# Engineering an antibody Fv against a DUF4327 family protein

The target is a DUF4327 family protein from Oscillatoriophycideae: MKSTQYSLTVIQAQVYQLVHEGIVSREQRIYTLWKHMSAWEWCRIEQELEKSNFLLRDCIGDLIGWEG

The starting antibody Fv is: VH: EVQLLESGGGLVQPGGSLRLSCGASGFTVNNYAMSWVRQAPQKGLEWVSGIYPKLGTTNYADSVKGRFTISRDNSRNTVYLQMNSLRAEDTAIYYCAKDIDLDLENLGQNDDSPWGQGTLVTVSS VL: DIVMTQSPDSLAVSLGERATINCKSSQSLLYSRRNINFLAWYQQKPGQPPKVLISWASTRASGVPDRFSGSGSGTDFTLTINSLQAEDVAVYFCQQYYATPFTFGQGTRLEIK

The two are predicted to dock like this:
Amino acid sequence: MKSTQYSLTVIQAQVYQLVHEGIVSREQRIYTLWKHMSAWEWCRIEQELEKSNFLLRDCIGDLIGWEG
Amino acid sequence: EVQLLESGGGLVQPGGSLRLSCGASGFTVNNYAMSWVRQAPQKGLEWVSGIYPKLGTTNYADSVKGRFTISRDNSRNTVYLQMNSLRAEDTAIYYCAKDIDLDLENLGQNDDSPWGQGTLVTVSS
Amino acid sequence: DIVMTQSPDSLAVSLGERATINCKSSQSLLYSRRNINFLAWYQQKPGQPPKVLISWASTRASGVPDRFSGSGSGTDFTLTINSLQAEDVAVYFCQQYYATPFTFGQGTRLEIK
């Protein structure tokens, strides 16, 4: 059985890397992340964020922390 | 015009290696998920490997895991499939494809997800 | 792995008549939050690569005639070809892209009766 690796911790690490590479910023809204992901990636991430009580209108900084 | 062109197929003995190339025009490969899919004469379509946009996470079918490596060269706008330890059952036409994408701002729009013409890989003694 | 099963394996339909191809998945392909299904239909003519006809279960790809339509949700999907034309002779595949490995149905061969 192969398990999906889209836990909240994995998502936060991926988003942190996107910020580190300058692709997105902490001031942007979480929903902007879909532009940088495949359809499969985004839908799995969206499901996990909902389970973790993040709103897509929250800032990326709310997800990964505001201090870099 | 969006186009994909595969190359690098050929005849190889079991245990050998080949590197397939997929040159893309009309779009930037780094912005989309890209896949390799193969079709053997007596088998249907089998997804082989994919590479995701930007960070480039890779995934493989169990049948090729450990033997095949997908990669991307953004400066050449090209996706590769390195195939090692080839087996007779790897004989197929290999297609490069731009994966179907979701546009949350334009839901219900047509998806342009082209496939290349394919390159034949034959693994035979 | 998600298994995709098509029916029938082949069918023959008269010109101008309706062809119906069914596809069943072993797991739901529905993303209920946005009401989208991760299912596509492909057409493959002899000597050609597969071509996307329908994505997201029901969205026609650019340039695909209106006689092609997709319907269904969850685990049961249908491709319908209204008023069959000679150029529609091909093998048709359904595909899920809900989870890796992405998988295809076995194909349905459509012929003119």

Numbering runs sequentially along each chain. Antibody residues are marked VH or VL, and unmarked residues belong to the target.

The site is mostly helical. Trp34, Ala39, Trp40, Trp42 and Cys43 form a hydrophobic surface facing CDR-H3 and the VL loops. Around it lie the basic Lys35 and Arg44 and the acidic Glu46 and Glu50, while CDR-H2 reaches Gln17, Leu18 and the stretch from His36 to Glu41. All structures and effects on binding described here are computed, not measured.

## 1. VL Trp56→Leu

The starting design is the first baseline. Its VL Trp56, in CDR-L2, rests against Ala39. With leucine here, predicted binding is diminished. The variant has no reliable pose, but leucine may be too short to reach the small alanine side chain. Tryptophan stays.

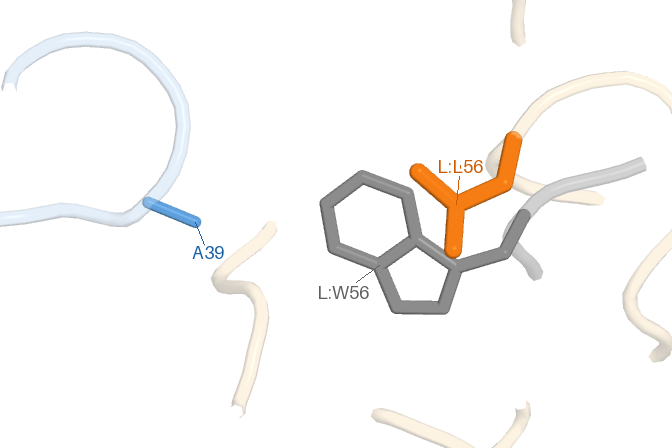
VL Trp56→Leu beside Ala39, with the old side chain in gray, the new one in orange and the target in blue. Throughout, dashed lines are the polar contacts of just the one model drawn; only those that persist from model to model count as bonds in the text.

## 2. VL Phe38→Gly

VL Phe38 in CDR-L1 covers Ala39 and Cys43. Modeling suggests that glycine loosens binding relative to the baseline, so it is dropped. The new contacts are uncertain, but removing the ring probably leaves a cavity and a more flexible backbone.

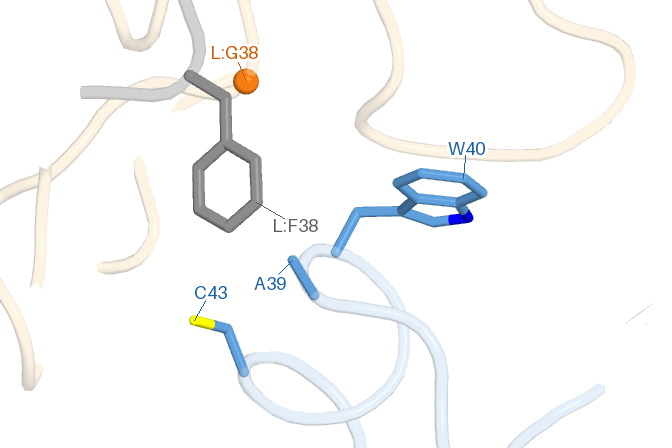
VL Phe38→Gly with Ala39, Trp40 and Cys43.

## 3. VH Leu102→Ile

VH Leu102 in CDR-H3 also touches Ala39. The predicted grip of the isoleucine variant loosens, and leucine is retained. No dependable structure emerges. Since the two residues are isomers, shape is the likely cause: branching next to the backbone may fit this loop poorly.

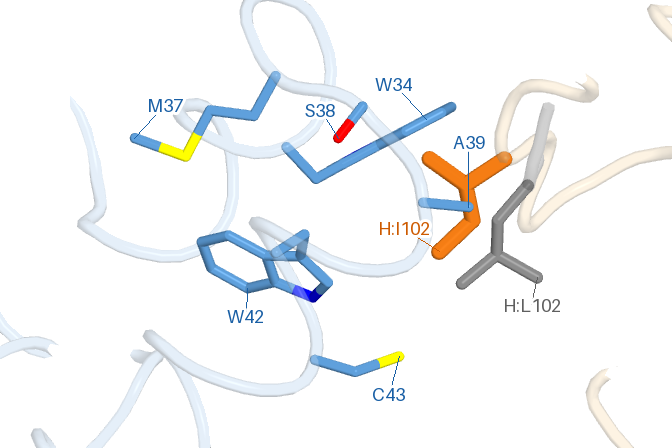
VH Leu102→Ile near Trp34, Ala39 and Trp42.

## 4. VH Leu55→Thr

VH Leu55 in CDR-H2 lies against Gln17 and Leu18. In the threonine mutant, computed binding is diminished, so the baseline stands. Threonine cannot be placed with confidence, but being shorter and more polar, it plausibly covers this helix less well.

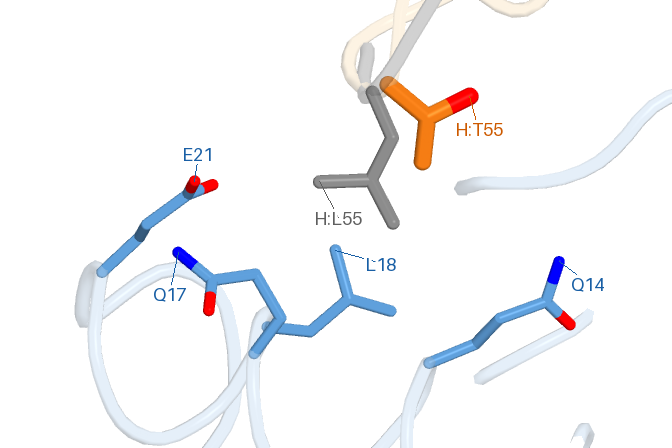
VH Leu55→Thr with Gln14, Gln17, Leu18 and Glu21.

## 5. VL Phe102→Val

VL Phe102 in CDR-L3 meets Trp40. The model suggests that valine weakens binding, and phenylalanine is kept. Although the geometry is unresolved, a small branched side chain probably cannot replace an aromatic ring against the broad indole.

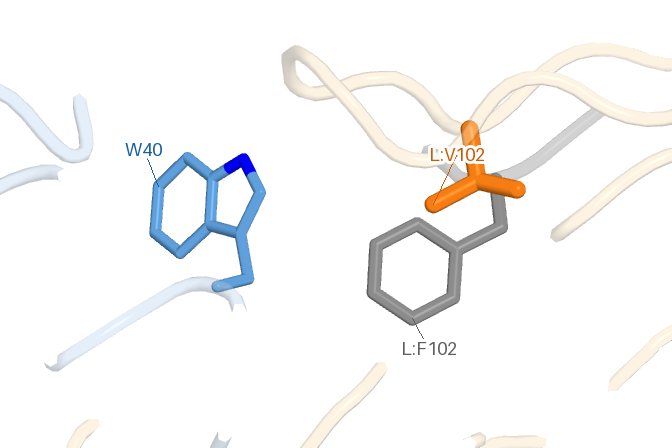
VL Phe102→Val beside Trp40.

## 6. VH Leu55→Phe with VL Tyr31→Leu, Arg33→Tyr and Tyr97→Glu

VH Leu55 contacts Gln17 and Leu18. In CDR-L1, VL Tyr31 lies along Cys43, Glu46 and Gln47 and hydrogen-bonds to Glu46, while VL Arg33 forms salt bridges with Glu46 and Glu50. VL Tyr97 in CDR-L3 grazes Trp40.

This variant's grip is predicted to loosen, and all four substitutions are discarded. There is no trustworthy pose, and no single change can be blamed. Losing a positive charge opposite the target's glutamates is one possible cost.

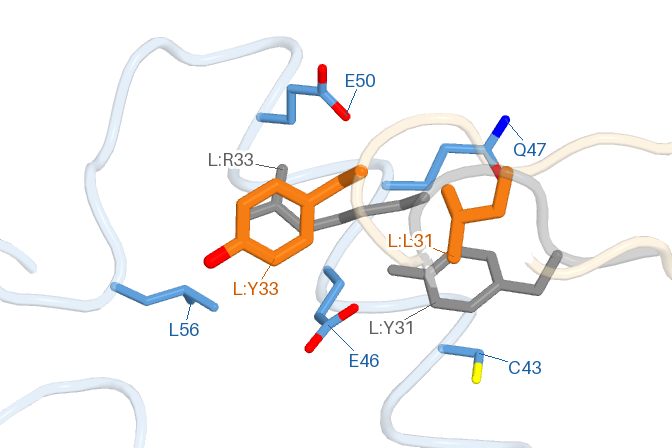
VL Arg33→Tyr and Tyr31→Leu near Cys43, Glu46, Gln47 and Glu50.

## 7. VL Tyr98→Leu

VL Tyr98 in CDR-L3 leans on Arg44 and makes backbone hydrogen bonds with Trp40 and Arg44. The leucine mutant shows diminished predicted binding, so tyrosine remains. The new arrangement is unclear, though an aromatic ring may suit the flat, charged end of arginine better than an aliphatic group does.

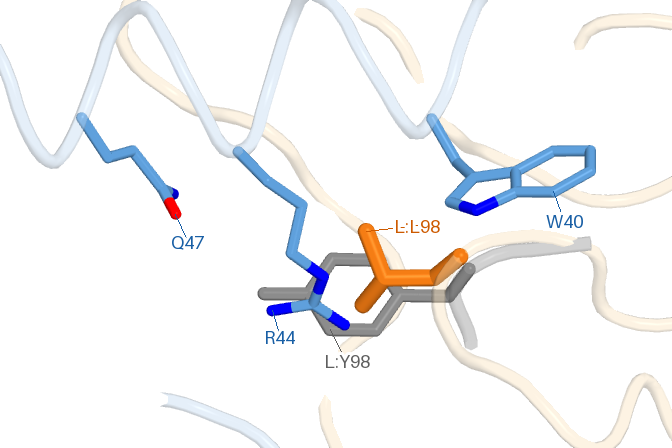
VL Tyr98→Leu with Trp40, Arg44 and Gln47.

## 8. VL Ala99→Ser

VL Ala99 in CDR-L3 only brushes Trp40 and Arg44. Modeling suggests that serine leaves binding about the same, and the baseline is unchanged. Its contacts are undetermined, but an added hydroxyl probably matters little at so marginal a position.

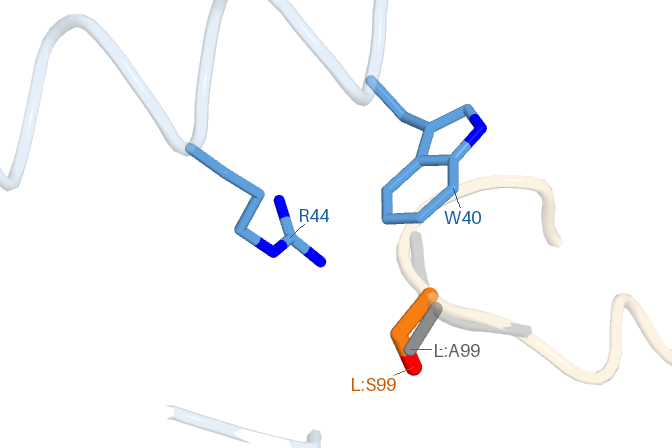
VL Ala99→Ser near Trp40 and Arg44.

## 9. VL Tyr31→Asn

VL Tyr31 offers Cys43, Glu46 and Gln47 a packing surface, and Glu46 a hydrogen bond. The computed grip of the asparagine variant loosens, and it is set aside. The model gives no firm pose. Asparagine can still form hydrogen bonds, so lost reach and ring surface are likely explanations.

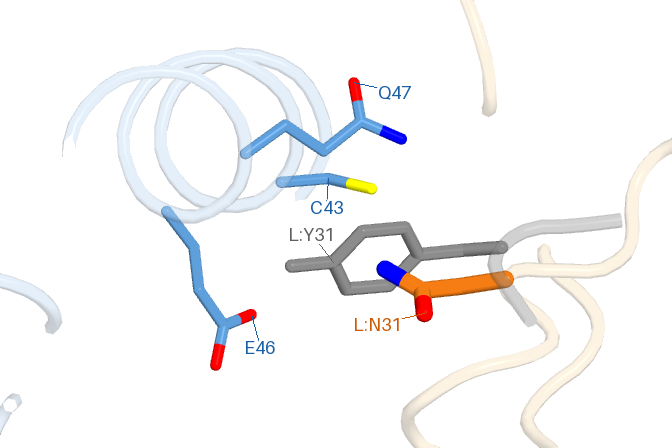
VL Tyr31→Asn with Cys43, Glu46 and Gln47.

## 10. VL Tyr31→Trp

The same tyrosine, lying along Cys43, Glu46 and Gln47, now becomes tryptophan. Predicted binding is enhanced, and this variant becomes the baseline.

VL Trp31 packs against Cys43 and Glu46. The hydrogen bond and the Gln47 contact disappear, as does the packing of VL Arg33 against Glu46, so the contacts alone do not explain the gain. Taken with the asparagine result, it suggests that a broad aromatic face matters more here than hydrogen bonding.

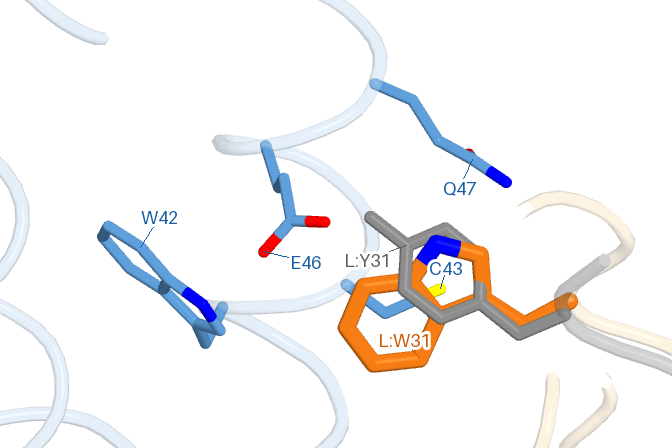
VL Tyr31→Trp with Trp42, Cys43, Glu46 and Gln47.

## 11. VL Thr100→Pro

VL Thr100 in CDR-L3 makes only glancing contact with Trp40. The modeled complex suggests that proline tightens binding greatly, and it joins VL Trp31 in the baseline.

Proline sits against Trp40, although VL Tyr98 loses its backbone hydrogen bond to that residue. The proline ring probably gives the indole a nonpolar partner, and its restricted backbone may hold the loop in a suitable shape.

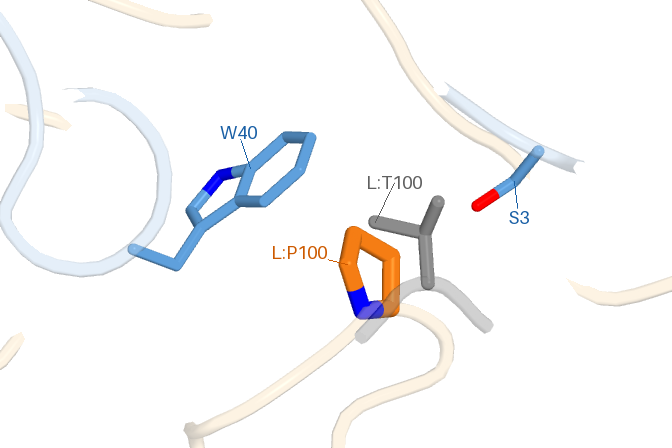
VL Thr100→Pro with Ser3 and Trp40.

## 12. VH Lys54→Tyr with VL Trp31→Tyr, Arg33→Lys and Pro100→Asn

In this baseline, VH Lys54 in CDR-H2 touches Ile23 and His36 and hydrogen-bonds to the latter. VL Trp31 spans Trp42, Cys43, Glu46 and Gln47, VL Arg33 pairs with Glu50, and VL Pro100 meets Trp40.

The variant's predicted grip loosens sharply, and nothing is carried forward. Its structure is uncertain. Removing both earlier gains probably contributes, but the four effects cannot be separated.

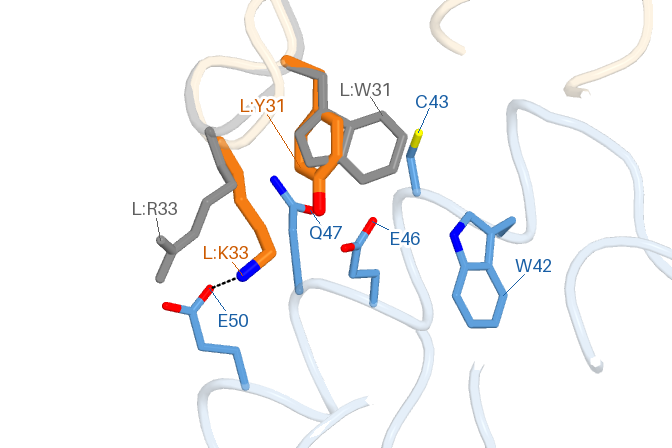
VL Trp31→Tyr and Arg33→Lys near Trp42, Cys43, Glu46 and Glu50.

## 13. VH Asp103→Asn

VH Asp103 in CDR-H3 lies against Trp34. In the asparagine mutant, computed binding is greatly diminished, so aspartate stays. No reliable pose results, and the old contact does not explain so large an effect. The substitution keeps size but removes charge, which may support the loop's shape or attract the nearby Lys35.

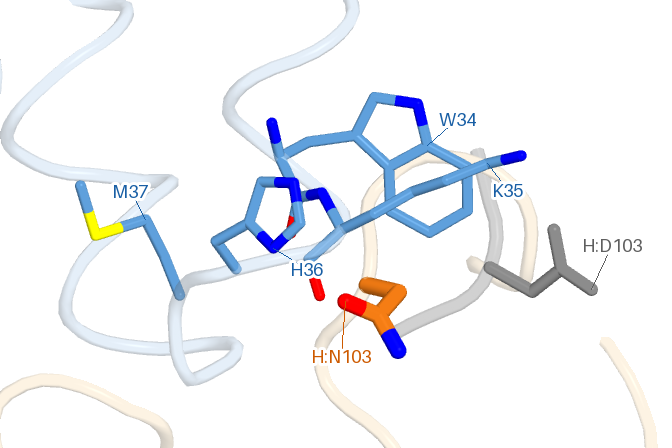
VH Asp103→Asn laid onto the baseline pose, with Trp34, Lys35, His36 and Met37.

## 14. VH Ser113→Ala with VL Arg34→Tyr, Ile36→Leu and Ala99→Ser

VL Arg34 in CDR-L1 forms a salt bridge with Glu46, and VL Ala99 skims Arg44. Neither VH Ser113 in CDR-H3 nor VL Ile36 in CDR-L1 consistently touches the target. The modeled complex suggests that the combination tightens binding, and all four substitutions enter the baseline.

VL Tyr34 hydrogen-bonds to Trp42, while the other three positions gain no contacts. Glu46 changes partners: VL Arg33 now packs against it and forms a salt bridge, and VL Trp31 hydrogen-bonds to it. In exchange, VL Trp31 loses its packing against Glu46 and Gln47, and VH Asp103 its packing against Trp34. Reorganization around CDR-L1 is a plausible source of the gain, but no substitution can be credited alone.

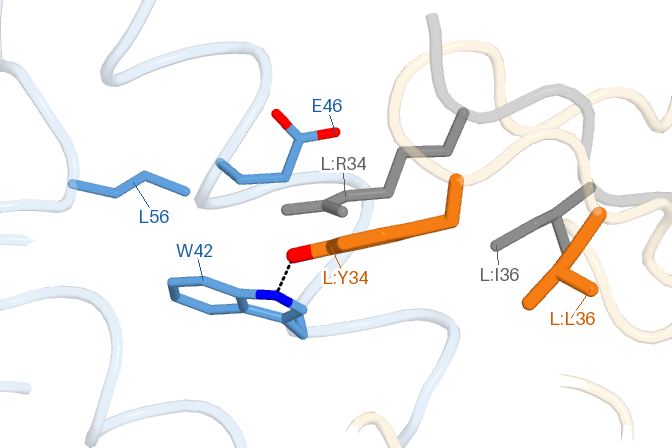
VL Arg34→Tyr and Ile36→Leu with target Trp42, Glu46 and Leu56.

## 15. VL Pro100→Glu

VL Pro100 rests on Trp40. The glutamate variant's grip is predicted to loosen greatly, and proline is retained. Where glutamate would settle is unknown, but it likely both frees the backbone and puts a charge against a surface better suited to nonpolar contact.

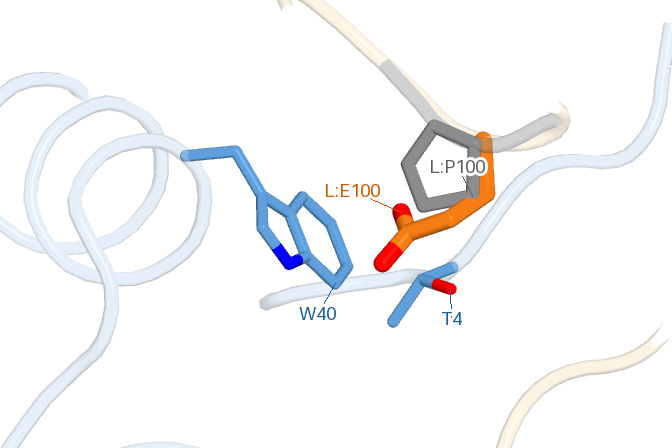
VL Pro100→Glu laid onto the baseline pose, with Thr4 and Trp40.

## 16. VH Ala33→Tyr and Pro53→Asn with VL Trp31→Leu and Arg33→Val

VH Ala33 in CDR-H1 just reaches Ser38, and VH Pro53 in CDR-H2 fits against Met37 and Ser38. VL Trp31 contacts Trp42, Cys43 and Glu46, while VL Arg33 pairs with Glu46 and Glu50 and touches target Leu56.

Predicted binding is strongly diminished, so the baseline holds. Without a dependable pose, crowding near Ser38, lost aromatic surface and lost salt bridges all remain possible causes.

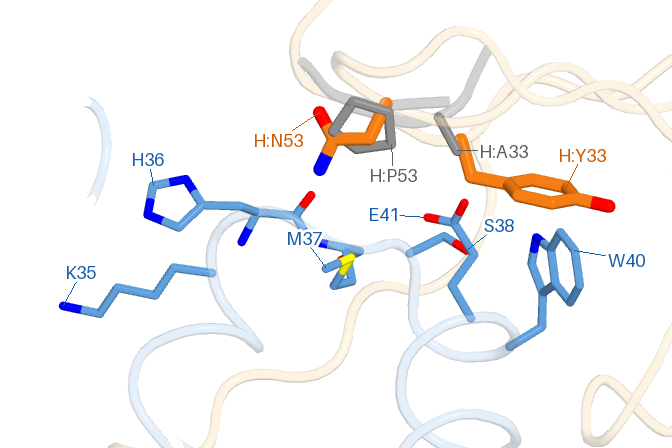
VH Pro53→Asn and Ala33→Tyr near Met37, Ser38, Trp40 and Glu41.

## 17. VH Asp103→Ser with VL Tyr97→Arg, Tyr98→Phe and Pro100→Asn

VH Asp103 now only grazes Trp34, as VL Tyr97 does Trp40. VL Tyr98 holds Arg44 through packing and a backbone hydrogen bond, and VL Pro100 lies against Trp40.

Modeling suggests that this set loosens binding severely, and it is discarded. The new contacts are unresolved. The variant alters VH Asp103 and VL Pro100, both sensitive to other single substitutions, which may account for much of the loss.

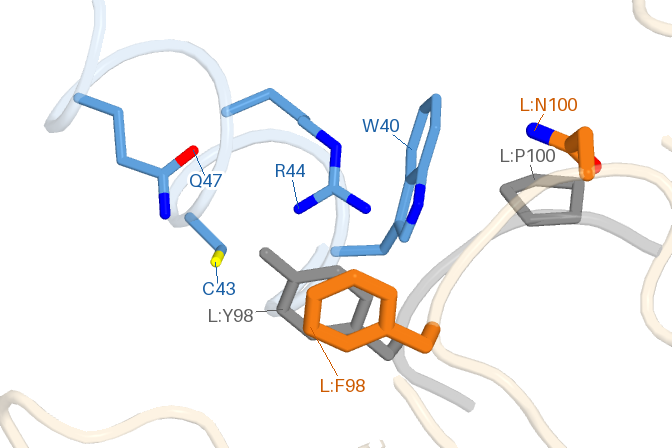
VL Tyr98→Phe and Pro100→Asn with Trp40, Cys43, Arg44 and Gln47.

## 18. VH Glu105→Asp

VH Glu105 in CDR-H3 touches Trp34 and forms a salt bridge with Lys35. The aspartate variant's predicted grip neither tightens nor loosens appreciably, so glutamate stays. Both contacts survive, suggesting that the shorter side chain still brings its charge within reach.

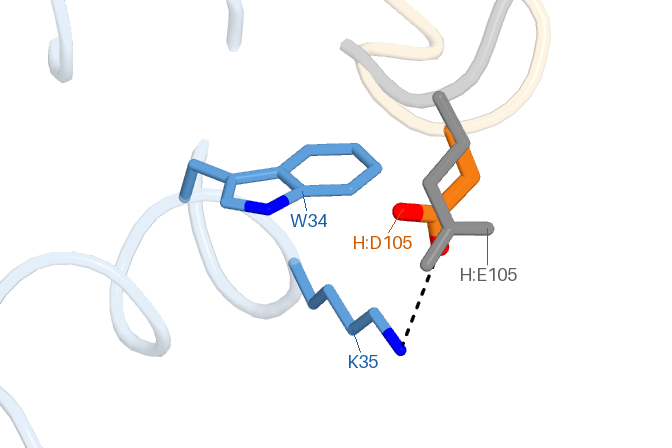
VH Glu105→Asp with Trp34 and Lys35.

## The resulting design

The best design is variant 14: VH: EVQLLESGGGLVQPGGSLRLSCGASGFTVNNYAMSWVRQAPQKGLEWVSGIYPKLGTTNYADSVKGRFTISRDNSRNTVYLQMNSLRAEDTAIYYCAKDIDLDLENLGQNDDAPWGQGTLVTVSS VL: DIVMTQSPDSLAVSLGERATINCKSSQSLLWSRYNLNFLAWYQQKPGQPPKVLISWASTRASGVPDRFSGSGSGTDFTLTINSLQAEDVAVYFCQQYYSPPFTFGQGTRLEIK

It carries VH Ser113→Ala and VL Tyr31→Trp, Arg34→Tyr, Ile36→Leu, Ala99→Ser and Thr100→Pro. Its interface is modeled with confidence, and its predicted binding is far better than that of the starting Fv.

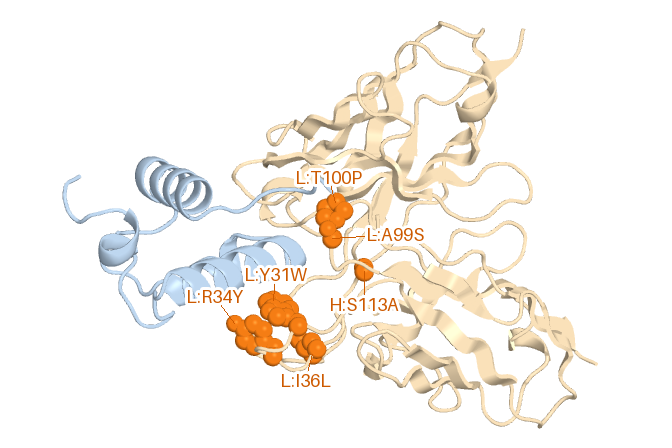
The final complex, with the target in pale blue, the Fv in pale orange and the substituted side chains as orange spheres.

## What this target wants from a binder

The predictions favor rings against the target's hydrophobic surface. Trp40 is best served by proline at VL 100 and phenylalanine at VL 102, with VH Tyr52 alongside. The patch formed by Ala39, Trp42 and Cys43 favors the large aromatics VL Trp31, VL Phe38 and VL Trp56. Leucine is preferred to isoleucine at VH 102 and to threonine at VH 55.

Around the edge, the favored design matches charges. VL Arg33 faces Glu46 and Glu50, and either acidic residue at VH 105 pairs with Lys35. VH Asp103 appears worth keeping despite its slight contact. VL Tyr34 adds a hydrogen bond to Trp42, although the evidence for it, as for VL Arg33, comes only from combined substitutions.

The predictions argue against shrinking the aromatic contacts, placing β-branched residues at the two leucine positions, neutralizing VH Asp103, or trading VL Pro100 for a polar or charged side chain.